The target is a ubiquitin-like domain-containing protein from Eubacteriales.

Target sequence: MIIIDVEVPLLDKKYDVQIDENTPVYEVKEEITDMICRKEQCVLVGKIERLLIWDMQSGKRLDEKLTAWESGLVTGSRLMLV

Starting binder, a nanobody numbered sequentially along its chain: EVQLLESGGGEVQPGGSLRLSCAASGFTFSLVVLSWYRQAPGKQREWVSTITVKGTASYAESVKGRFTISRDNAKNTLYLQMSSLRAEDTAVYYCAKGMTPTSGNMILQFDIYWGQGTLVTVKP

The two are predicted to dock like this:
Amino acid sequence: MIIIDVEVPLLDKKYDVQIDENTPVYEVKEEITDMICRKEQCVLVGKIERLLIWDMQSGKRLDEKLTAWESGLVTGSRLMLV
Amino acid sequence: EVQLLESGGGEVQPGGSLRLSCAASGFTFSLVVLSWYRQAPGKQREWVSTITVKGTASYAESVKGRFTISRDNAKNTLYLQMSSLRAEDTAVYYCAKGMTPTSGNMILQFDIYWGQGTLVTVKP
Repeated sequence: MIIIDVEVPLLDKKYDVQIDENTPVYEVKEEITDMICRKEQCVLVGKIERLLIWDMQSGKRLDEKLTAWESGLVTGSRLMLV
Repeated sequence: EVQLLESGGGEVQPGGSLRLSCAASGFTFSLVVLSWYRQAPGKQREWVSTITVKGTASYAESVKGRFTISRDNAKNTLYLQMSSLRAEDTAVYYCAKGMTPTSGNMILQFDIYWGQGTLVTVKP
């Protein structure tokens, strides 16, 4: 388990999220959006695959087929969801 | 129709400065998140900076402290002030439009809409 920081510019908010580092990034994206929607009491409308996830340290888009561990994510990694 | 037109690129010496502009039309500029991306030859496009509707700016670590993003909602224009430029900043820079929220619901549907780009060359 690792704790990552996720920034969501649309909401102008940051979240600390605990994830299993062996989870594929596409599933991590789904888990984060589900948590955000519960916390903000909102719903996702549209296609989640069009929502992009970026590593804020490198500026690179994460490969959603890789695991968080394979993508180099560690506790304290900063991601942007746009 | 969404239009994004980048300008202000050019050649500069290391340590120099440039200001990029992005003129926007076809959407309500003040209601969207705006970003800069860049792509060097032979490399994948990378995120540079984002500014929210409320004006909160975020930066990739490689440009933090050197680049400043800003928006002028009255002129429908996004800016990127670049300083202390380095050879690795050489790239085509793209302005990008994010999602527009709808009333009462969060929409997490995002198509990056960007223009033709403006070339920045930092001489070795």

Every structure and outcome described here is a model's prediction rather than a laboratory measurement.

The first design gives the binder isoleucine in place of Thr56 and glycine in place of Gln109. Its predicted binding outlook is about neutral. Position 56, in CDR2, only grazes the target's Asp12 with either side chain. In CDR3, Gln109 brushes the target's Val45, while glycine lies loosely near its Leu10, Arg50, Leu51 and Val82. Little of substance seems to be gained or lost, and the starting design stays.

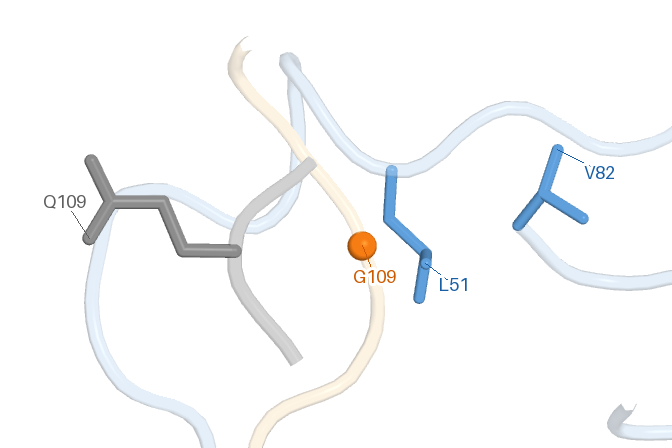
Glycine in place of Gln109 near target Leu51 and Val82, with the old binder laid onto the new pose (old side chain gray, new residue orange, target residues blue). Only one of the repeated predictions is pictured each time, with dashes for its possible hydrogen bonds; the text follows the consensus of the predictions, so the two can differ.

The binder is next altered by methionine in place of Val33 and histidine in place of Thr52. Its predicted grip loosens greatly. Val33 in CDR1 and Thr52 in CDR2 both rest against the target's Pro9, and the threonine also hydrogen-bonds to the target's Asp12. The variant has no reliable modelled pose, but larger side chains may crowd a spot that suits small ones.

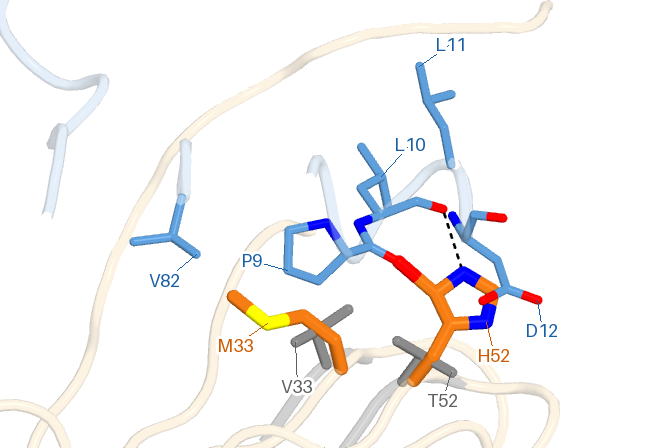
Methionine in place of Val33 and histidine in place of Thr52, around target Pro9 and Asp12.

The design with serine in place of Asp111 and leucine in place of Ile112 is predicted to engage the target less strongly than the best design so far. In CDR3, Asp111 forms a salt bridge with the target's Arg50, and Ile112 lies against the target's Leu52. The new pose is uncertain. Losing the negative charge is a plausible cost, though the reshaped hydrophobic neighbour could also contribute.

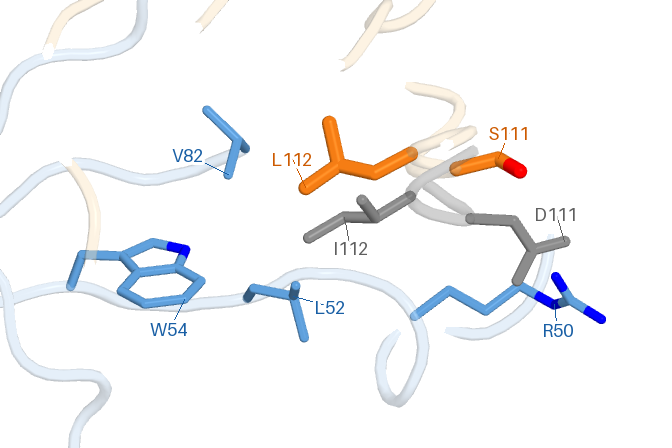
Serine in place of Asp111 and leucine in place of Ile112, near target Arg50 and Leu52.

Glycine in place of Thr56 with proline in place of Asp111 is computed to be a strongly affinity-reducing change. The model cannot place this variant with confidence. Thr56 has only a faint contact to lose, but proline cannot pair with the target's Arg50. Both substitutions may also disturb loop shape, since glycine frees a backbone and proline constrains it.

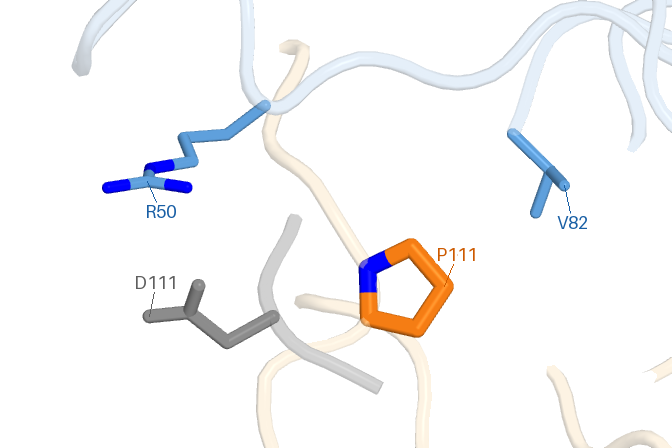
Proline in place of Asp111, beside target Arg50 and Val82.

With glutamate in place of Thr50 and lysine in place of Thr56, the predicted binding outlook is strongly negative. Thr50, in CDR2, is another small residue sitting against the target's Pro9. No dependable pose emerges, but a longer, charged side chain would probably be a poor partner for that nonpolar ring. The lysine's share in the loss cannot be separated out.

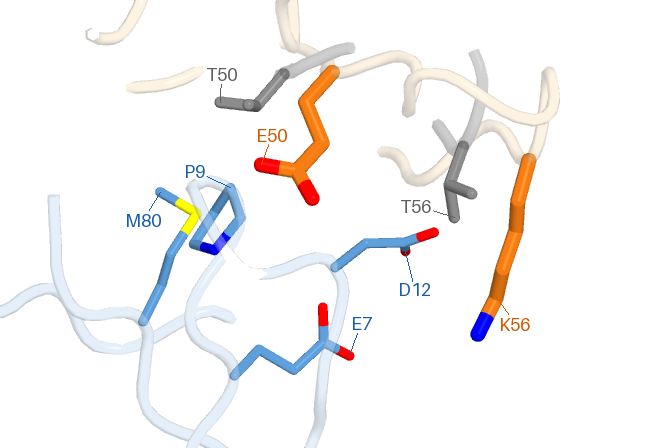
Glutamate in place of Thr50 and lysine in place of Thr56, near target Glu7, Pro9 and Asp12.

Another design carries glycine in place of Lys54 and isoleucine in place of Thr56. Its modelled grip is much looser. Both original CDR2 residues merely skim the target's Asp12, and the new pose is unresolved, so contacts do not explain the loss. Because the same isoleucine is tolerated in the first design, suspicion falls on the glycine, which removes a positive charge near an acidic residue and may slacken the loop.

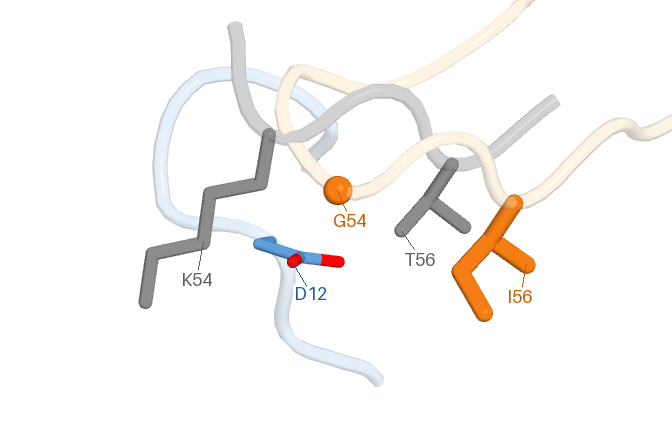
Glycine in place of Lys54 and isoleucine in place of Thr56, beside target Asp12.

With threonine in place of Val33 and glutamate in place of Met106, the binder is expected to engage the target far less strongly. Val33 meets the target's Pro9, while Met106 in CDR3 nestles against the target's Leu11 and Cys42. Both substitutions bring polar groups to largely nonpolar contacts. That is a likely penalty, although there is no trustworthy pose to confirm it.

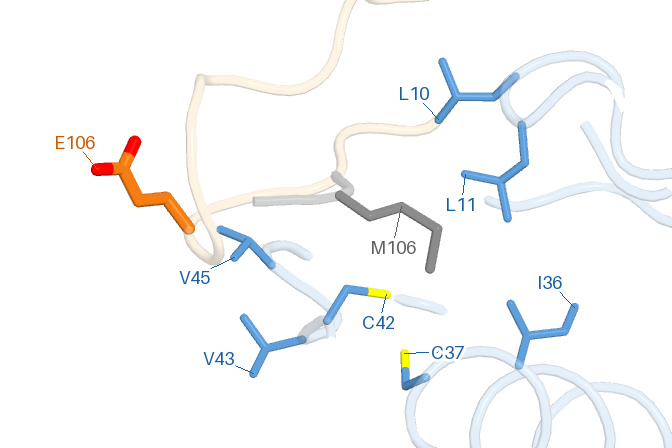
Glutamate in place of Met106, laid onto the earlier design's pose near target Leu11, Ile36 and Cys42.

Tryptophan in place of Phe110 with glutamine in place of Asp111 sharply reduces predicted affinity. Phe110, in CDR3, leans on the target's Leu51 and Val82, and the variant cannot be positioned reliably. The larger ring may fit poorly, and neutral glutamine cannot keep the salt bridge to the target's Arg50. Each design lacking Asp111 has fared worse, though always with a second substitution present.

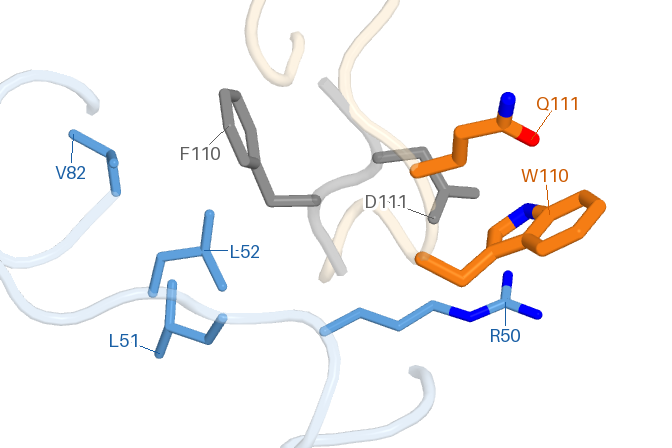
Tryptophan in place of Phe110 and glutamine in place of Asp111, laid onto the earlier pose near target Arg50, Leu51 and Val82.

For arginine in place of Asn105 and valine in place of Met106, the predicted binding outlook is positive. Asn105 has no stable partner, and arginine only brushes the target's Val43. Valine keeps the contacts with the target's Leu11 and Cys42 and adds a backbone hydrogen bond to its Val43. Valine favors an extended backbone, which may help CDR3 pair with this strand, but either substitution could be responsible. Both are carried forward in the best design so far.

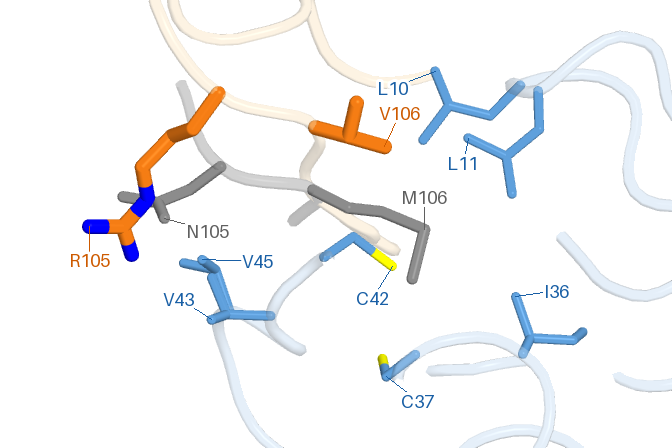
Arginine in place of Asn105 and valine in place of Met106, near target Leu11, Cys42 and Val43.

That binder is then altered by phenylalanine in place of Met99, in CDR3. Its predicted grip tightens. Either side chain makes only glancing contact with the target's Leu10, and the backbone bond from the binder's Val106 to the target's Val43 disappears, so contacts do not account for the gain. A rigid ring might support the loop better than flexible methionine. Phe99 is kept.

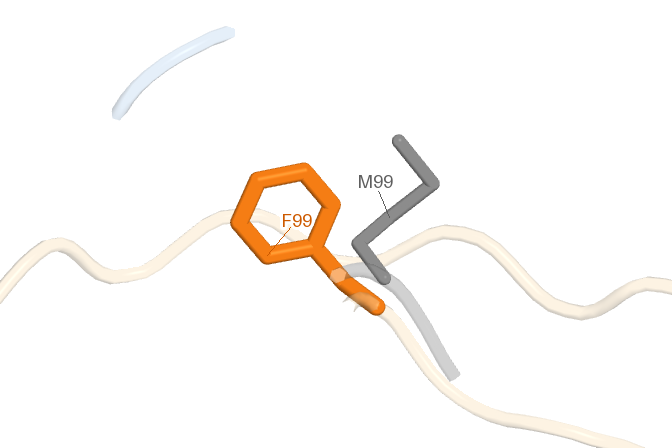
Phenylalanine in place of Met99, with no target residue close enough to draw.

The design with tryptophan in place of Thr50 and aspartate in place of Thr52 is predicted to engage far less strongly than the best design so far. Both threonines touch the target's Pro9, and no convincing pose is found for their replacements. Tryptophan may be too bulky here, while aspartate puts a negative charge where threonine had hydrogen-bonded to the target's negatively charged Asp12.

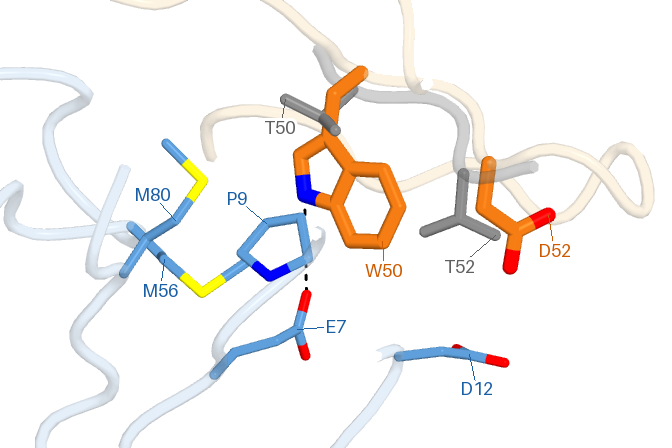
Tryptophan in place of Thr50 and aspartate in place of Thr52, near target Pro9, Asp12 and Met80.

Isoleucine in place of Gln109 is computed to be an affinity-reducing change. Glutamine now rests on the target's Val45, whereas isoleucine reaches its Leu44, Arg50 and Leu51 and forms a backbone bond with Val45. Although further contacts appear elsewhere, the binder's Val106, Ile107 and Leu108 lose their respective contacts with the target's Cys42, Val45 and Leu11. A hydrophobic residue here may settle in at its neighbours' expense. Gln109 stays.

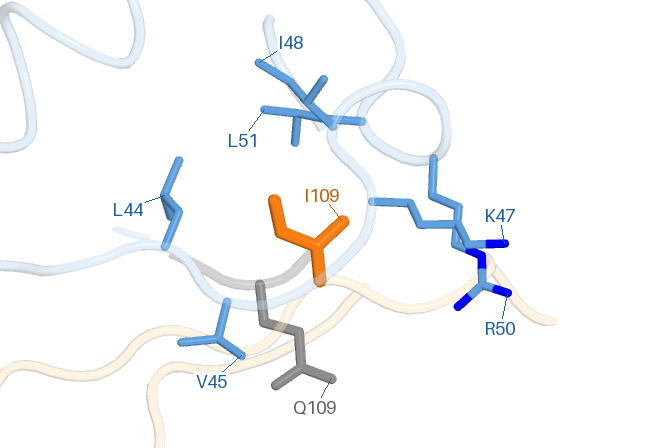
Isoleucine in place of Gln109, among target Leu44, Val45, Arg50 and Leu51.

With methionine in place of Val106 and leucine in place of Ile107, the predicted binding outlook is negative. Methionine still meets the target's Cys42 and regains the backbone bond to its Val43. However, binder positions 107 and 109 both slip off the target's Val45, and the binder's Leu108 leaves the target's Cys37. These losses seem to outweigh the added bond, and the pair is set aside.

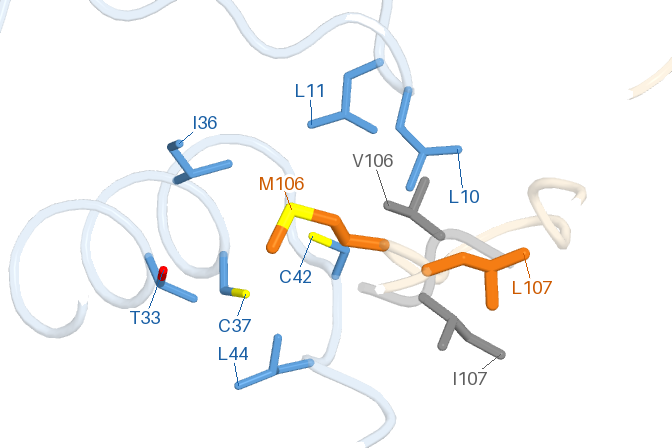
Methionine in place of Val106 and leucine in place of Ile107 near target Cys37, Cys42 and Leu44, with the old binder laid onto the new pose.

The binder next receives leucine in place of Ile107 and aspartate in place of Phe110. Its modelled grip tightens. Leucine keeps contact with the target's Val45, while aspartate gives up the ring's contacts with the target's Leu44, Leu51 and Val82 and only just reaches its Arg50. The pose shifts, and although some packing is lost elsewhere, the binder's Phe99 settles on target Leu10, its Ser58 hydrogen-bonds to target Glu7, and its Glu61 forms a salt bridge with target Arg78. The benefit probably comes from this reseating, and the design becomes the best so far.

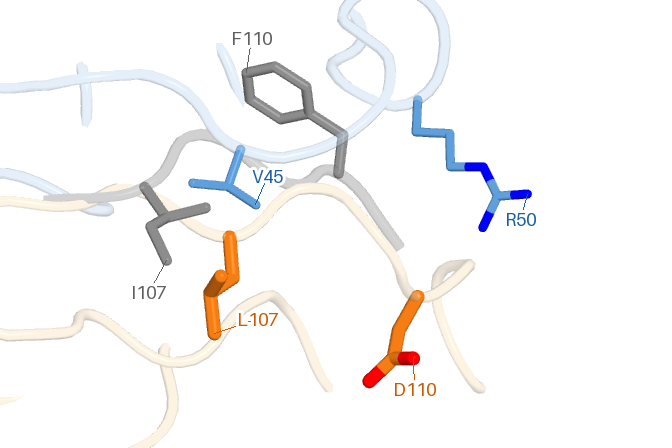
Leucine in place of Ile107 and aspartate in place of Phe110 near target Val45 and Arg50, with the old binder laid onto the new pose.

The design with aspartate in place of Thr100 is expected to engage the target far less strongly. Both residues only graze the target's Leu10, so the local contact explains little. Elsewhere, the binder's Val106 gains contact with target Cys42, and its Thr56 loses a hydrogen bond to target Asp12. The new charge may unsettle CDR3, with effects that spread across the interface.

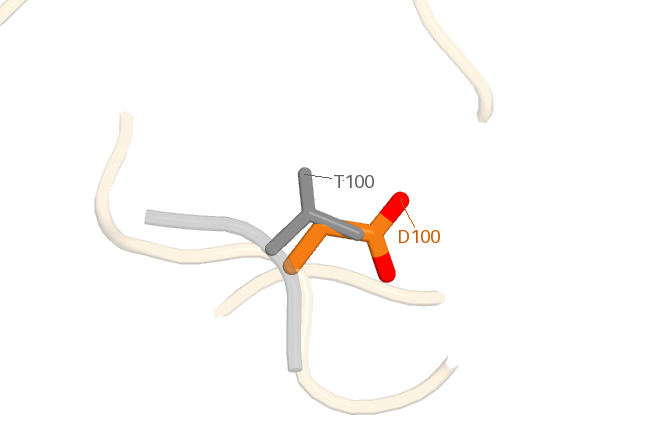
Aspartate in place of Thr100, with no target residue near enough to show.

Histidine in place of Ser58 with valine in place of Leu107 lowers predicted affinity. In CDR2, histidine lies against the target's Glu7 and Met80 but lacks serine's hydrogen bond to Glu7. In CDR3, the shorter valine scarcely reaches the target's Val45. Either the missing bond or the thinner hydrophobic contact could explain the decline.

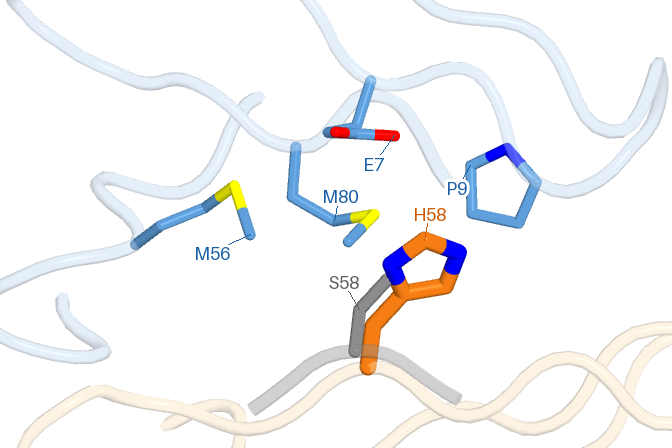
Histidine in place of Ser58, near target Glu7, Pro9, Met56 and Met80.

For phenylalanine in place of Gly104 and histidine in place of Leu108, the predicted binding outlook is strongly negative. Leu108 fits against the target's Leu44, Gly46 and Lys47 and bonds to the backbone of its Val45, whereas histidine merely rests on Val45. Gly104 skims target residues 41 to 43, and phenylalanine finds no steady partner. Probably histidine is too polar, the loop needs glycine's flexibility, or both.

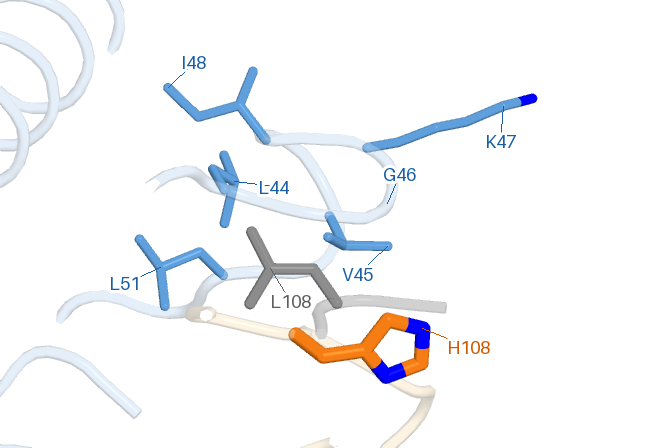
Histidine in place of Leu108, among target Leu44, Val45, Lys47 and Leu51.

The binder is altered by methionine in place of Val106 and glutamate in place of Gln109. Its predicted grip tightens. Valine by now touches the target's Leu10 and Leu44. Methionine keeps the Leu44 contact and the backbone bonds to target Val43 and Val45, and extends to Thr33, Ile36 and Cys37 on the target's helix. Glutamate retains a backbone hydrogen bond to target Arg50 and adds contact with Val45. Fuller packing and an acidic group near arginine may both help, and both substitutions are kept.

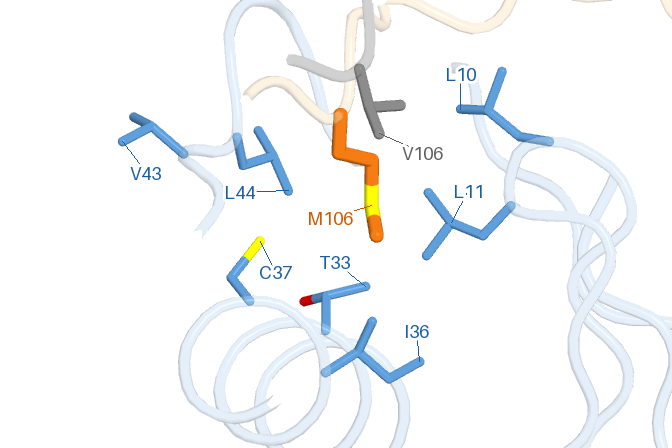
Methionine in place of Val106, among target Thr33, Ile36, Cys37 and Leu44.

This last design is the best overall and is predicted to bind far better than the start. It carries Phe99, Arg105, Leu107, Glu109 and Asp110, with position 106 back at methionine.

Final sequence: EVQLLESGGGEVQPGGSLRLSCAASGFTFSLVVLSWYRQAPGKQREWVSTITVKGTASYAESVKGRFTISRDNAKNTLYLQMSSLRAEDTAVYYCAKGFTPTSGRMLLEDDIYWGQGTLVTVKP

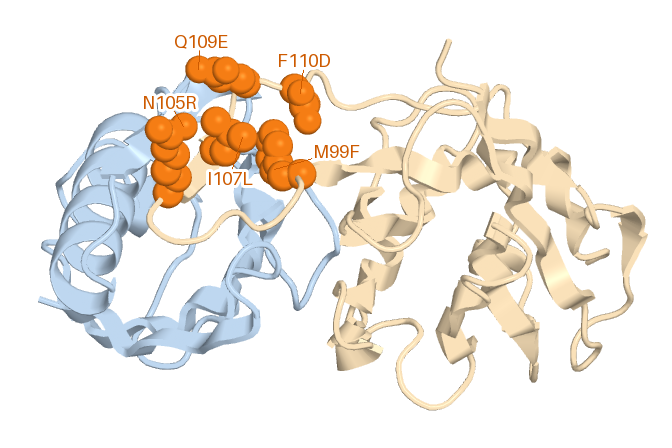
The whole final complex, with the target pale blue, the binder pale orange and side chains that differ from the start as orange spheres.

The predictions favor a binder whose CDR3 forms backbone hydrogen bonds along the target's Val43 to Lys47 and presents hydrophobic side chains around them. The binder's Met106 reaches the target's helix, its Leu107 covers target Val45, its Leu108 meets target Leu44 and Leu51, and its Phe99 lies on target Leu10 and Leu51. Acidic residues suit binder positions 109 to 111, with Asp111 supplying the salt bridge to target Arg50. Context matters, since methionine at 106 and leucine at 107 each appear in both losing and winning designs.

Around the target's Pro9, the predictions favor the binder's compact Val33, Thr50 and Thr52. Its small hydroxyl side chains at 52, 56 and 58 suit hydrogen bonding to target Asp12 and Glu7. In the binder's framework, which is never varied, aromatic Tyr37 and Trp47 cover target Trp54, and acidic Glu61 pairs with target Arg78.

On the binder, the predictions argue against bulk or charge at 33, 50 and 52, loss of Asp111, and polar replacements at 106 and 108, although these lessons rest on paired substitutions. Aspartate at 100 and isoleucine at 109 each lower predicted affinity on their own.